# Variants of a minibinder against a Bacillaceae Asp23/Gls24 family protein

The target is an Asp23/Gls24 family envelope stress response protein from Bacillaceae.

Target sequence: MKTVTRFRKLSATQATLLTIVMMCLKDLNEIVIDDCEVHVAIVEDCRCTITASVVIKWGVPIISLCEQLQKHITEEIEAMTPFTVDKVHVVVKHLAM

Starting binder sequence: SISKAEALQIIRRTLAEHKGPGDYEELEASFDDPDYLAVVEFEDEEGRDWDVYLYMEDGKLILEVDIIAPDGNDWQVFIEVPQ

Every structure and binding outcome described here comes from computational prediction, and none has been measured.

## N73E

Asn73, in the binder's fourth strand, rests against target Gln70 and forms a hydrogen bond with the backbone of target Val88. The first variant replaces it with glutamate.

The variant is predicted to bind worse than the starting design, which is retained. It cannot be placed reliably on the target, so its contacts are unknown. An asparagine side chain can donate a hydrogen bond and a charged glutamate cannot, so loss of the link to Val88 is a plausible cause.

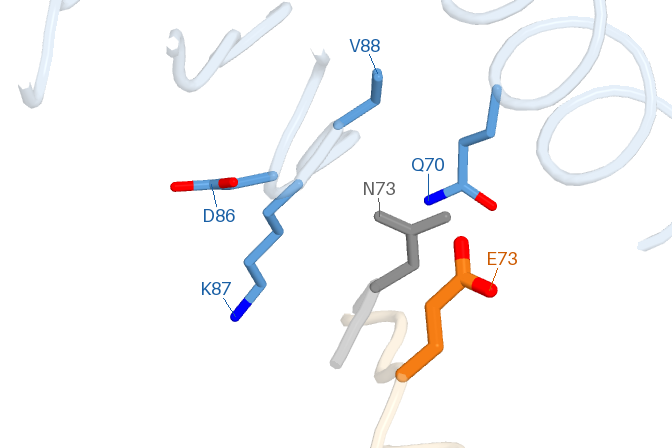
N73E is shown with the old side chain in gray, the new one in orange, and target Gln70, Asp86, Lys87 and Val88 in blue. The close-ups each come from a single predicted structure, whose polar contacts are dashed; the description keeps to bonds found in a majority of the models.

## N73I

The same Asn73, with its contacts to target Gln70 and Val88, now becomes isoleucine, a branched nonpolar residue.

Predicted binding is again worse, and Asn73 stays. This variant also yields no dependable model of the complex. Since a charged and a nonpolar replacement both fall short, the position probably depends on the small amide and its hydrogen bond to the target backbone.

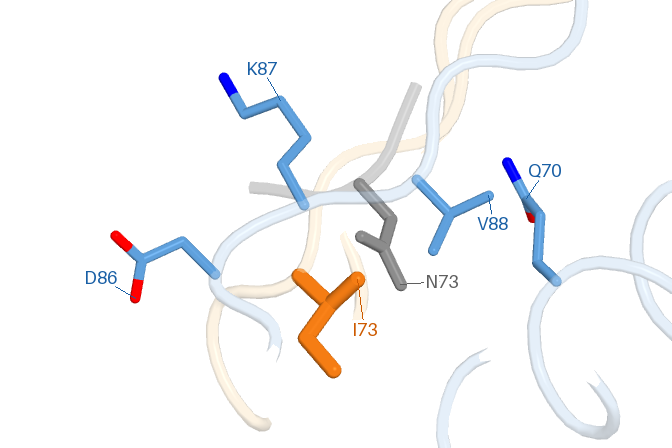
N73I is shown with target Gln70, Asp86, Lys87 and Val88.

## V77L

Further along the fourth strand, binder Val77 lies against target Ile62 and Val92. Leucine keeps the side chain nonpolar and adds a carbon.

The variant is predicted to bind about as well as the starting design, and the mutation is not carried forward. Leu77 retains the valine's partners and also reaches target Ile63. Valine appears to cover this hydrophobic patch adequately already.

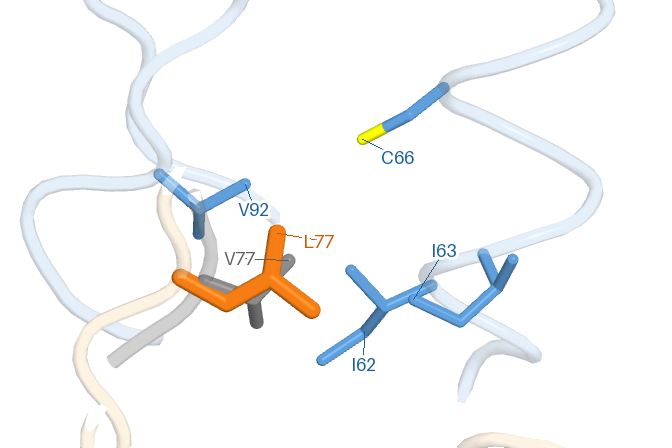
V77L is shown with target Ile62, Ile63, Cys66 and Val92.

## Q76M

Binder Gln76 pairs the fourth strand with a target strand through backbone hydrogen bonds to Val90 and Val92. Here it becomes methionine, which is similar in length but nonpolar.

Predicted binding is essentially unchanged, so the starting design stands. Met76 keeps the bond to Val90 but not the one to Val92, while binder His18 gains a contact with target Leu95. Because strand pairing uses the main chain, the identity of this side chain may matter little.

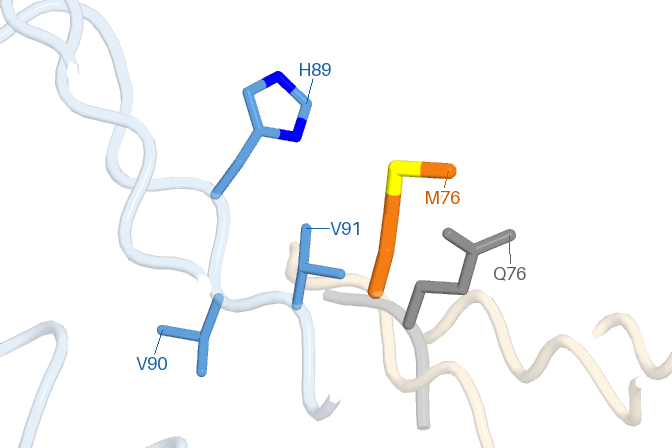
Q76M is shown with target His89, Val90 and Val91.

## K19F

Lys19, in the binder's first helix, leans on target Ile63. The mutation exchanges its flexible, positively charged side chain for the aromatic ring of phenylalanine.

This variant is predicted to bind far better and becomes the best design so far. Phe19 contacts both Ile62 and Ile63 on the target helix. Neighboring binder His18 gives up its contact and backbone hydrogen bond with Ile62 and instead meets target Trp58 and Leu95, while binder Asp74 no longer lies against target Lys87. The gain likely comes from covering the isoleucines with an uncharged, hydrophobic group, although the changes around His18 may contribute.

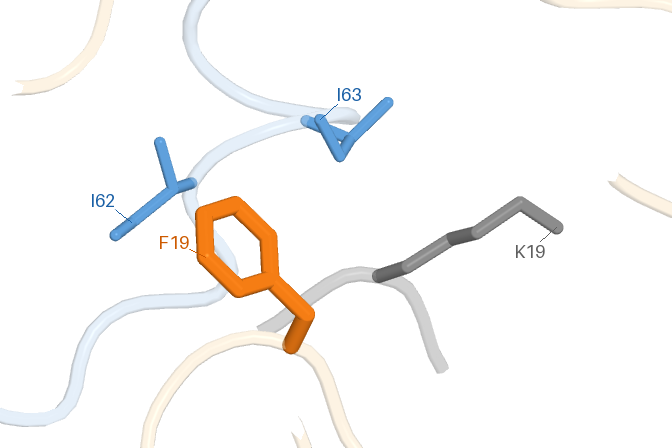
K19F is shown with target Ile62 and Ile63.

## R48H

Arg48, in the binder's second strand, forms a salt bridge with target Glu67. In the design carrying K19F, it is changed to histidine.

The prediction is for worse binding, and Arg48 is kept. His48 still reaches Glu67, but through a hydrogen bond. Histidine is shorter than arginine and mostly uncharged at neutral pH, so it probably offers the glutamate a weaker attraction.

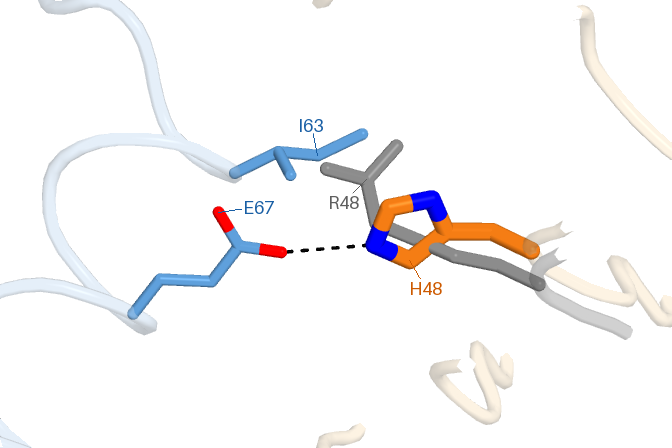
R48H is shown with target Ile63 and Glu67.

## F78W

Phe78, in the binder's fourth strand, lies against target Val91 and Lys93, and its backbone hydrogen-bonds to that of target Val92. Tryptophan puts a larger aromatic group in its place.

The variant is predicted to bind far worse than the best design so far and is set aside. Trp78 has the same partners and the same backbone bond, so the contacts do not explain the drop. One possibility is that the bulkier ring is hard to accommodate beside the paired strands.

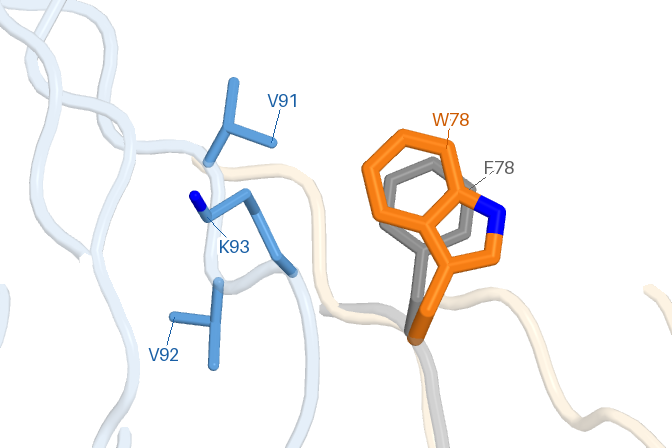
F78W is shown with target Val91, Val92 and Lys93.

## F78D

This variant replaces the Phe78 ring, which covers target Val91 and Lys93, with a short, negatively charged aspartate.

It is predicted to bind worse, leaving Phe78 in place. Asp78 keeps the backbone bond to target Val92 and still touches Lys93, but loses Val91. Binder Gln76 also loses the hydrogen bond and contact it makes with target His89 in the best design so far. Placing an acid near the lysine seems not to compensate for uncovering the nonpolar valine.

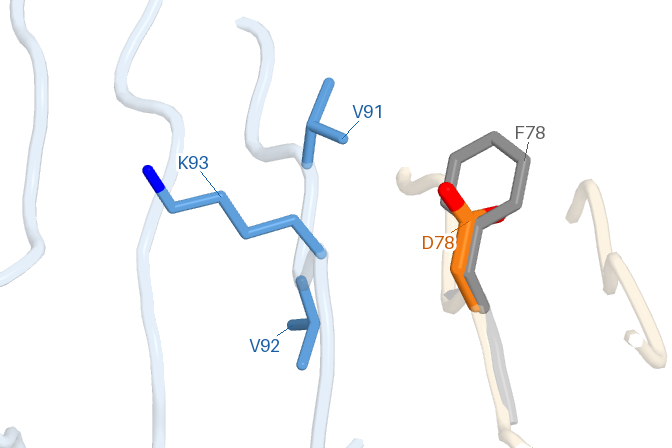
F78D is shown with target Val91, Val92 and Lys93.

## D74G

Asp74, in the binder's fourth strand, touches and hydrogen-bonds to target His89, while its backbone bonds to target Gln70 and Val90. Mutation to glycine removes the side chain altogether.

The result is better predicted binding, and D74G joins K19F in the best design so far. Gly74 preserves the bonds to Gln70 and Val90 and now bonds to His89 through its backbone. The main chain thus appears to supply what this position needs. Glycine may let the strand settle more comfortably, or spare the cost of partly burying a charge.

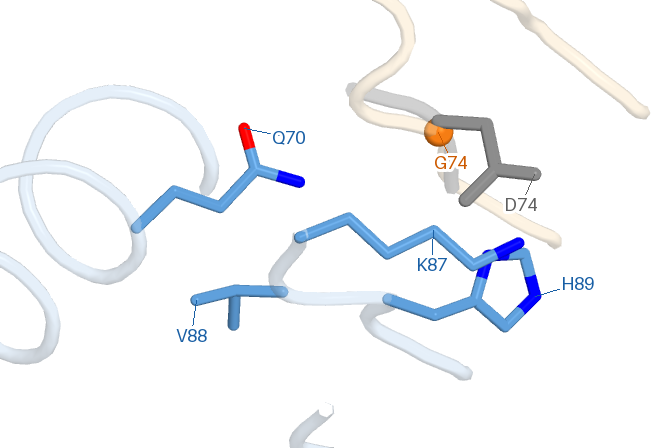
D74G is shown with target Gln70, Lys87, Val88 and His89.

## F78Y

With K19F and D74G present, binder Phe78 still contacts target Val91 and Lys93 and pairs with Val92. Tyrosine adds a hydroxyl to the tip of its ring.

Predicted binding stays about level, and phenylalanine is retained. Tyr78 makes the same contacts. Together with the tryptophan and aspartate variants, this suggests that a single six-membered ring suits the site, with or without a hydroxyl.

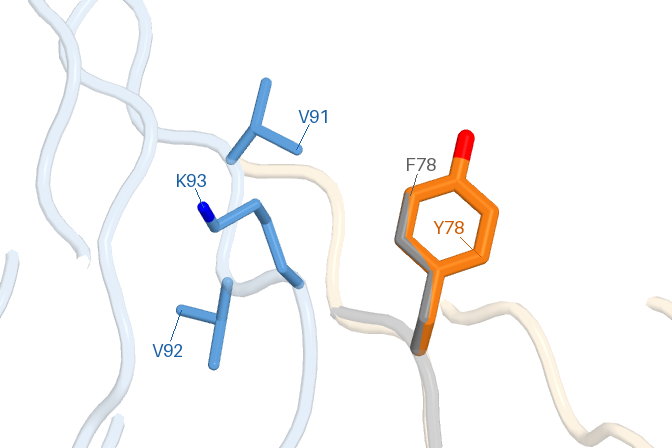
F78Y is shown with target Val91, Val92 and Lys93.

## W75I

Trp75, in the binder's fourth strand, spans Cys66, Glu67 and Gln70 on the target helix and Val90 on the target strand. It is replaced by the smaller isoleucine.

The variant is predicted to bind better, so the best design so far now carries K19F, D74G and W75I. Ile75 sits against target Ile63 and Cys66. Binder Trp50 regains the contact with Ile63 that it had in the starting design, and binder Gln76 loses its hydrogen bond to target His89. Isoleucine favors strand conformations and may allow a neater hydrophobic fit around Ile63, which could outweigh the wider reach of tryptophan.

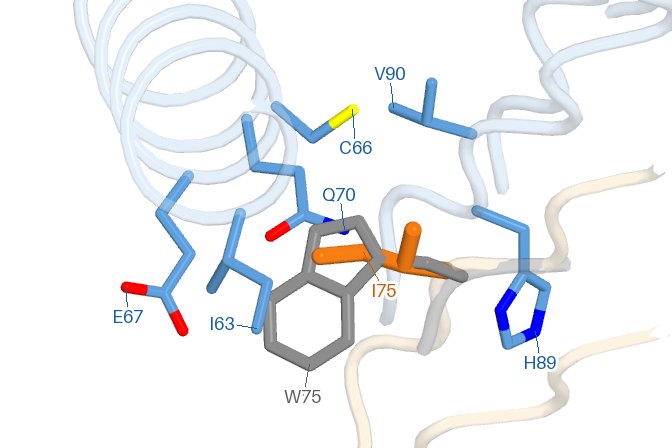
W75I is shown with target Ile63, Cys66, Glu67, Gln70, His89 and Val90.

## R48I

Binder Arg48 maintains its salt bridge with target Glu67 in the updated design. This variant substitutes isoleucine.

Binding is predicted to be worse, and the mutation is dropped. Ile48 makes no persistent contact with the target. Both replacements at this position remove the salt bridge, which supports the inference that a long, positively charged side chain matters here.

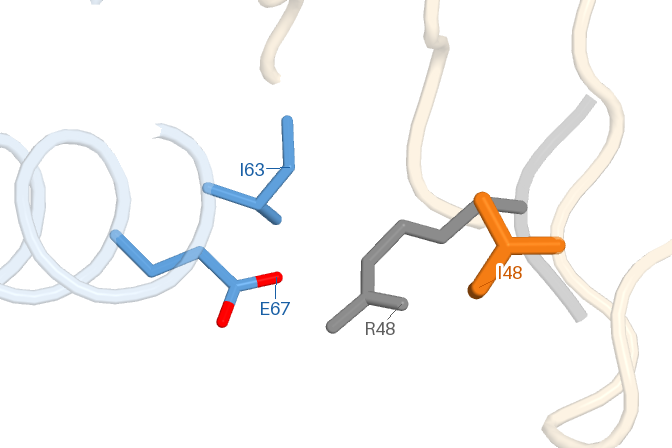
R48I is shown with target Ile63 and Glu67.

## F19M

Phe19 in the binder's first helix covers target Ile62 and Ile63. Methionine replaces the ring with a flexible nonpolar chain.

The two designs are predicted to bind about equally well, and Phe19 stays. Met19 touches the same isoleucines, suggesting that hydrophobic coverage matters more at this position than aromatic character.

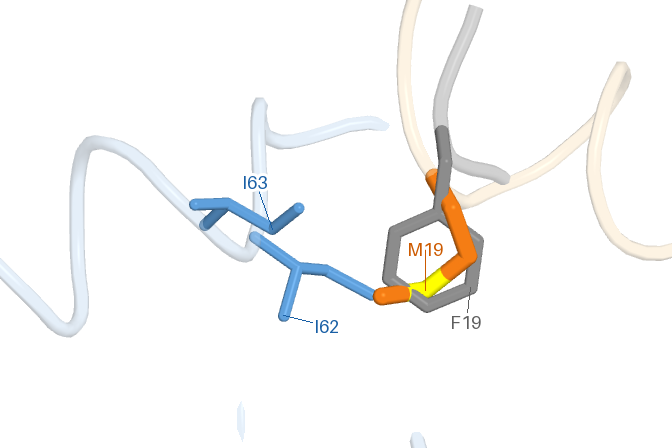
F19M is shown with target Ile62 and Ile63.

## E17M

Glu17, also in the binder's first helix, only grazes target Trp58. Changing it to methionine removes a negative charge.

No appreciable change in binding is predicted, and the mutation is not adopted. Met17 is just as marginally in touch with Trp58. Methionine can interact well with an aromatic ring, but this position probably lies too far out to benefit.

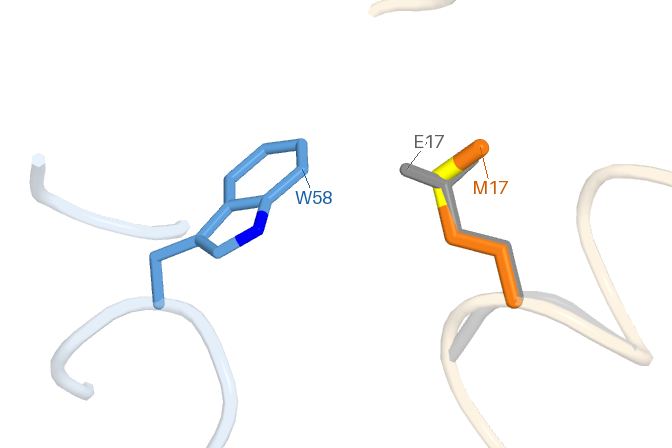
E17M is shown with target Trp58.

## E46D

Glu46 occupies a binder loop. It lies near the like-charged target Glu67 in the starting design but has no lasting target contact in the best design so far. Aspartate shortens it and keeps the charge.

The variant is predicted to bind much as before, so Glu46 remains. Asp46 does not engage the target either, which likely accounts for the indifference to length.

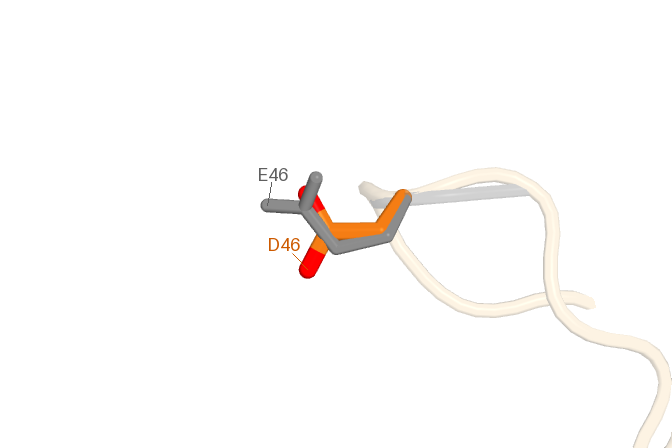
E46D is shown with no target residue near enough to be drawn.

## E17D

Binder Glu17, at the fringe of target Trp58, is here shortened to aspartate.

Predicted binding is about the same, and Glu17 is kept. Asp17 has no consistent contact with the target. As with methionine, the result suggests that the glancing contact from this position contributes little.

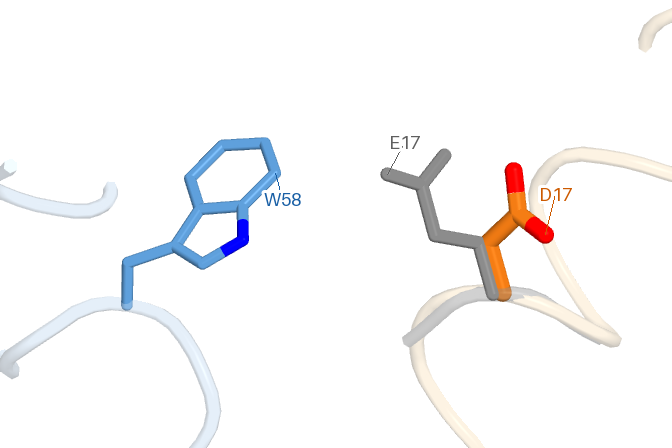
E17D is shown with target Trp58.

## Q76M with K19F, D74G and W75I

In the best design so far, binder Gln76 bonds through its backbone to target Val90 and Val92 and also rests on Val91. Methionine is now introduced in this setting.

Once more, the mutation leaves predicted binding about unchanged and is not kept. Met76 preserves the backbone bonds and the Val91 contact. A neutral outcome in both settings strengthens the view that this position works chiefly through its main chain.

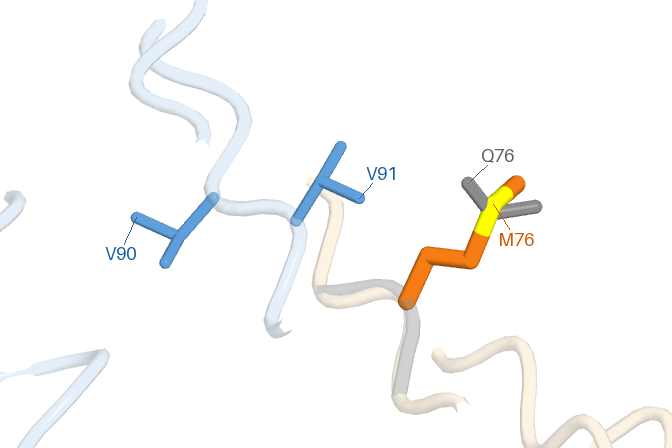
Q76M is shown with target Val90 and Val91.

## F19Y

Binder Phe19, lying over target Ile62 and Ile63, gains a hydroxyl by mutation to tyrosine.

The variant is predicted to bind comparably to the best design so far, which is retained. Tyr19 contacts both isoleucines, although binder Ile75 loses touch with Ile63. Phenylalanine, methionine and tyrosine all seem to provide enough uncharged surface for this patch.

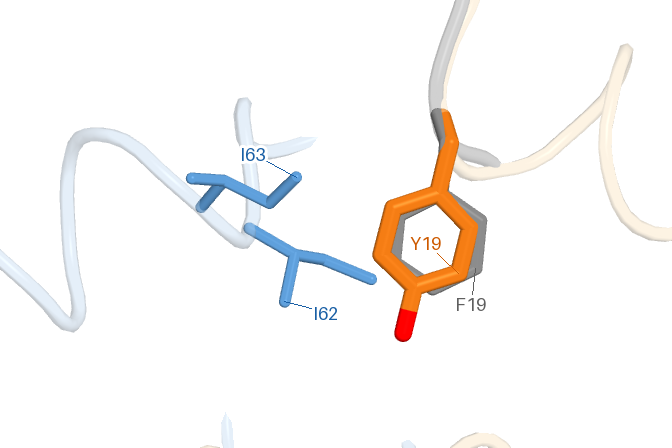
F19Y is shown with target Ile62 and Ile63.

## The design combining K19F, D74G and W75I

The best design overall carries K19F, D74G and W75I. It is predicted to bind far better than the starting design, and its interface is modelled with confidence.

Final binder sequence: SISKAEALQIIRRTLAEHFGPGDYEELEASFDDPDYLAVVEFEDEEGRDWDVYLYMEDGKLILEVDIIAPDGNGIQVFIEVPQ

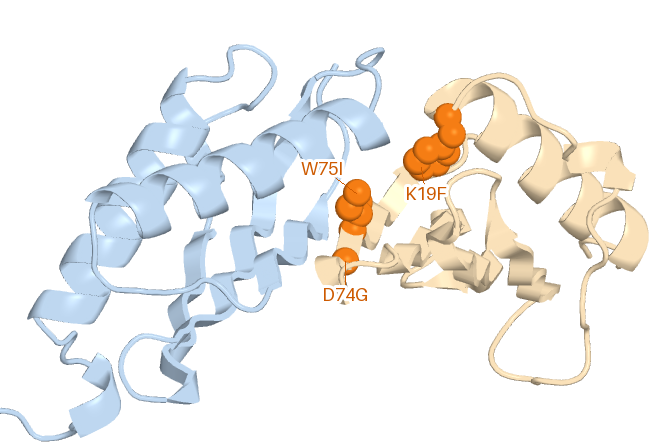
The whole final complex is shown with the target in pale blue, the binder in pale orange, and the side chains changed by K19F, D74G and W75I as orange spheres.

## What the target wants from a binder

The predictions favor a binder strand, here positions 73 to 78, that hydrogen-bonds along target Val88 to Val92. Asparagine is preferred at 73, where it bonds to the Val88 backbone, and glycine is favored over aspartate at 74. Position 76 accepts glutamine or methionine. Position 78 does best with phenylalanine or tyrosine against target Val91 and Lys93.

They also favor hydrophobic cover for Ile62, Ile63 and Cys66 on the target helix. The binder supplies this with phenylalanine, methionine or tyrosine at 19, isoleucine at 75, and valine or leucine at 77, alongside Trp50 and Ile67. Beside this patch, arginine is preferred at 48 for its salt bridge with target Glu67. Binder His18 contacts target Trp58 and Leu95, but like Trp50 and Ile67 it is not varied, so its importance is untested.

The choices to avoid, according to the predictions, are lysine at 19, histidine or isoleucine at 48, glutamate or isoleucine at 73, aspartate at 74 or 78, and tryptophan at 75 or especially 78. The mutations tried at the peripheral positions 17 and 46 make little difference. A larger side chain or an added contact does not by itself improve predicted binding, which appears to depend on a well-paired strand, nonpolar groups sized to fit the helix, and a positive charge within reach of target Glu67.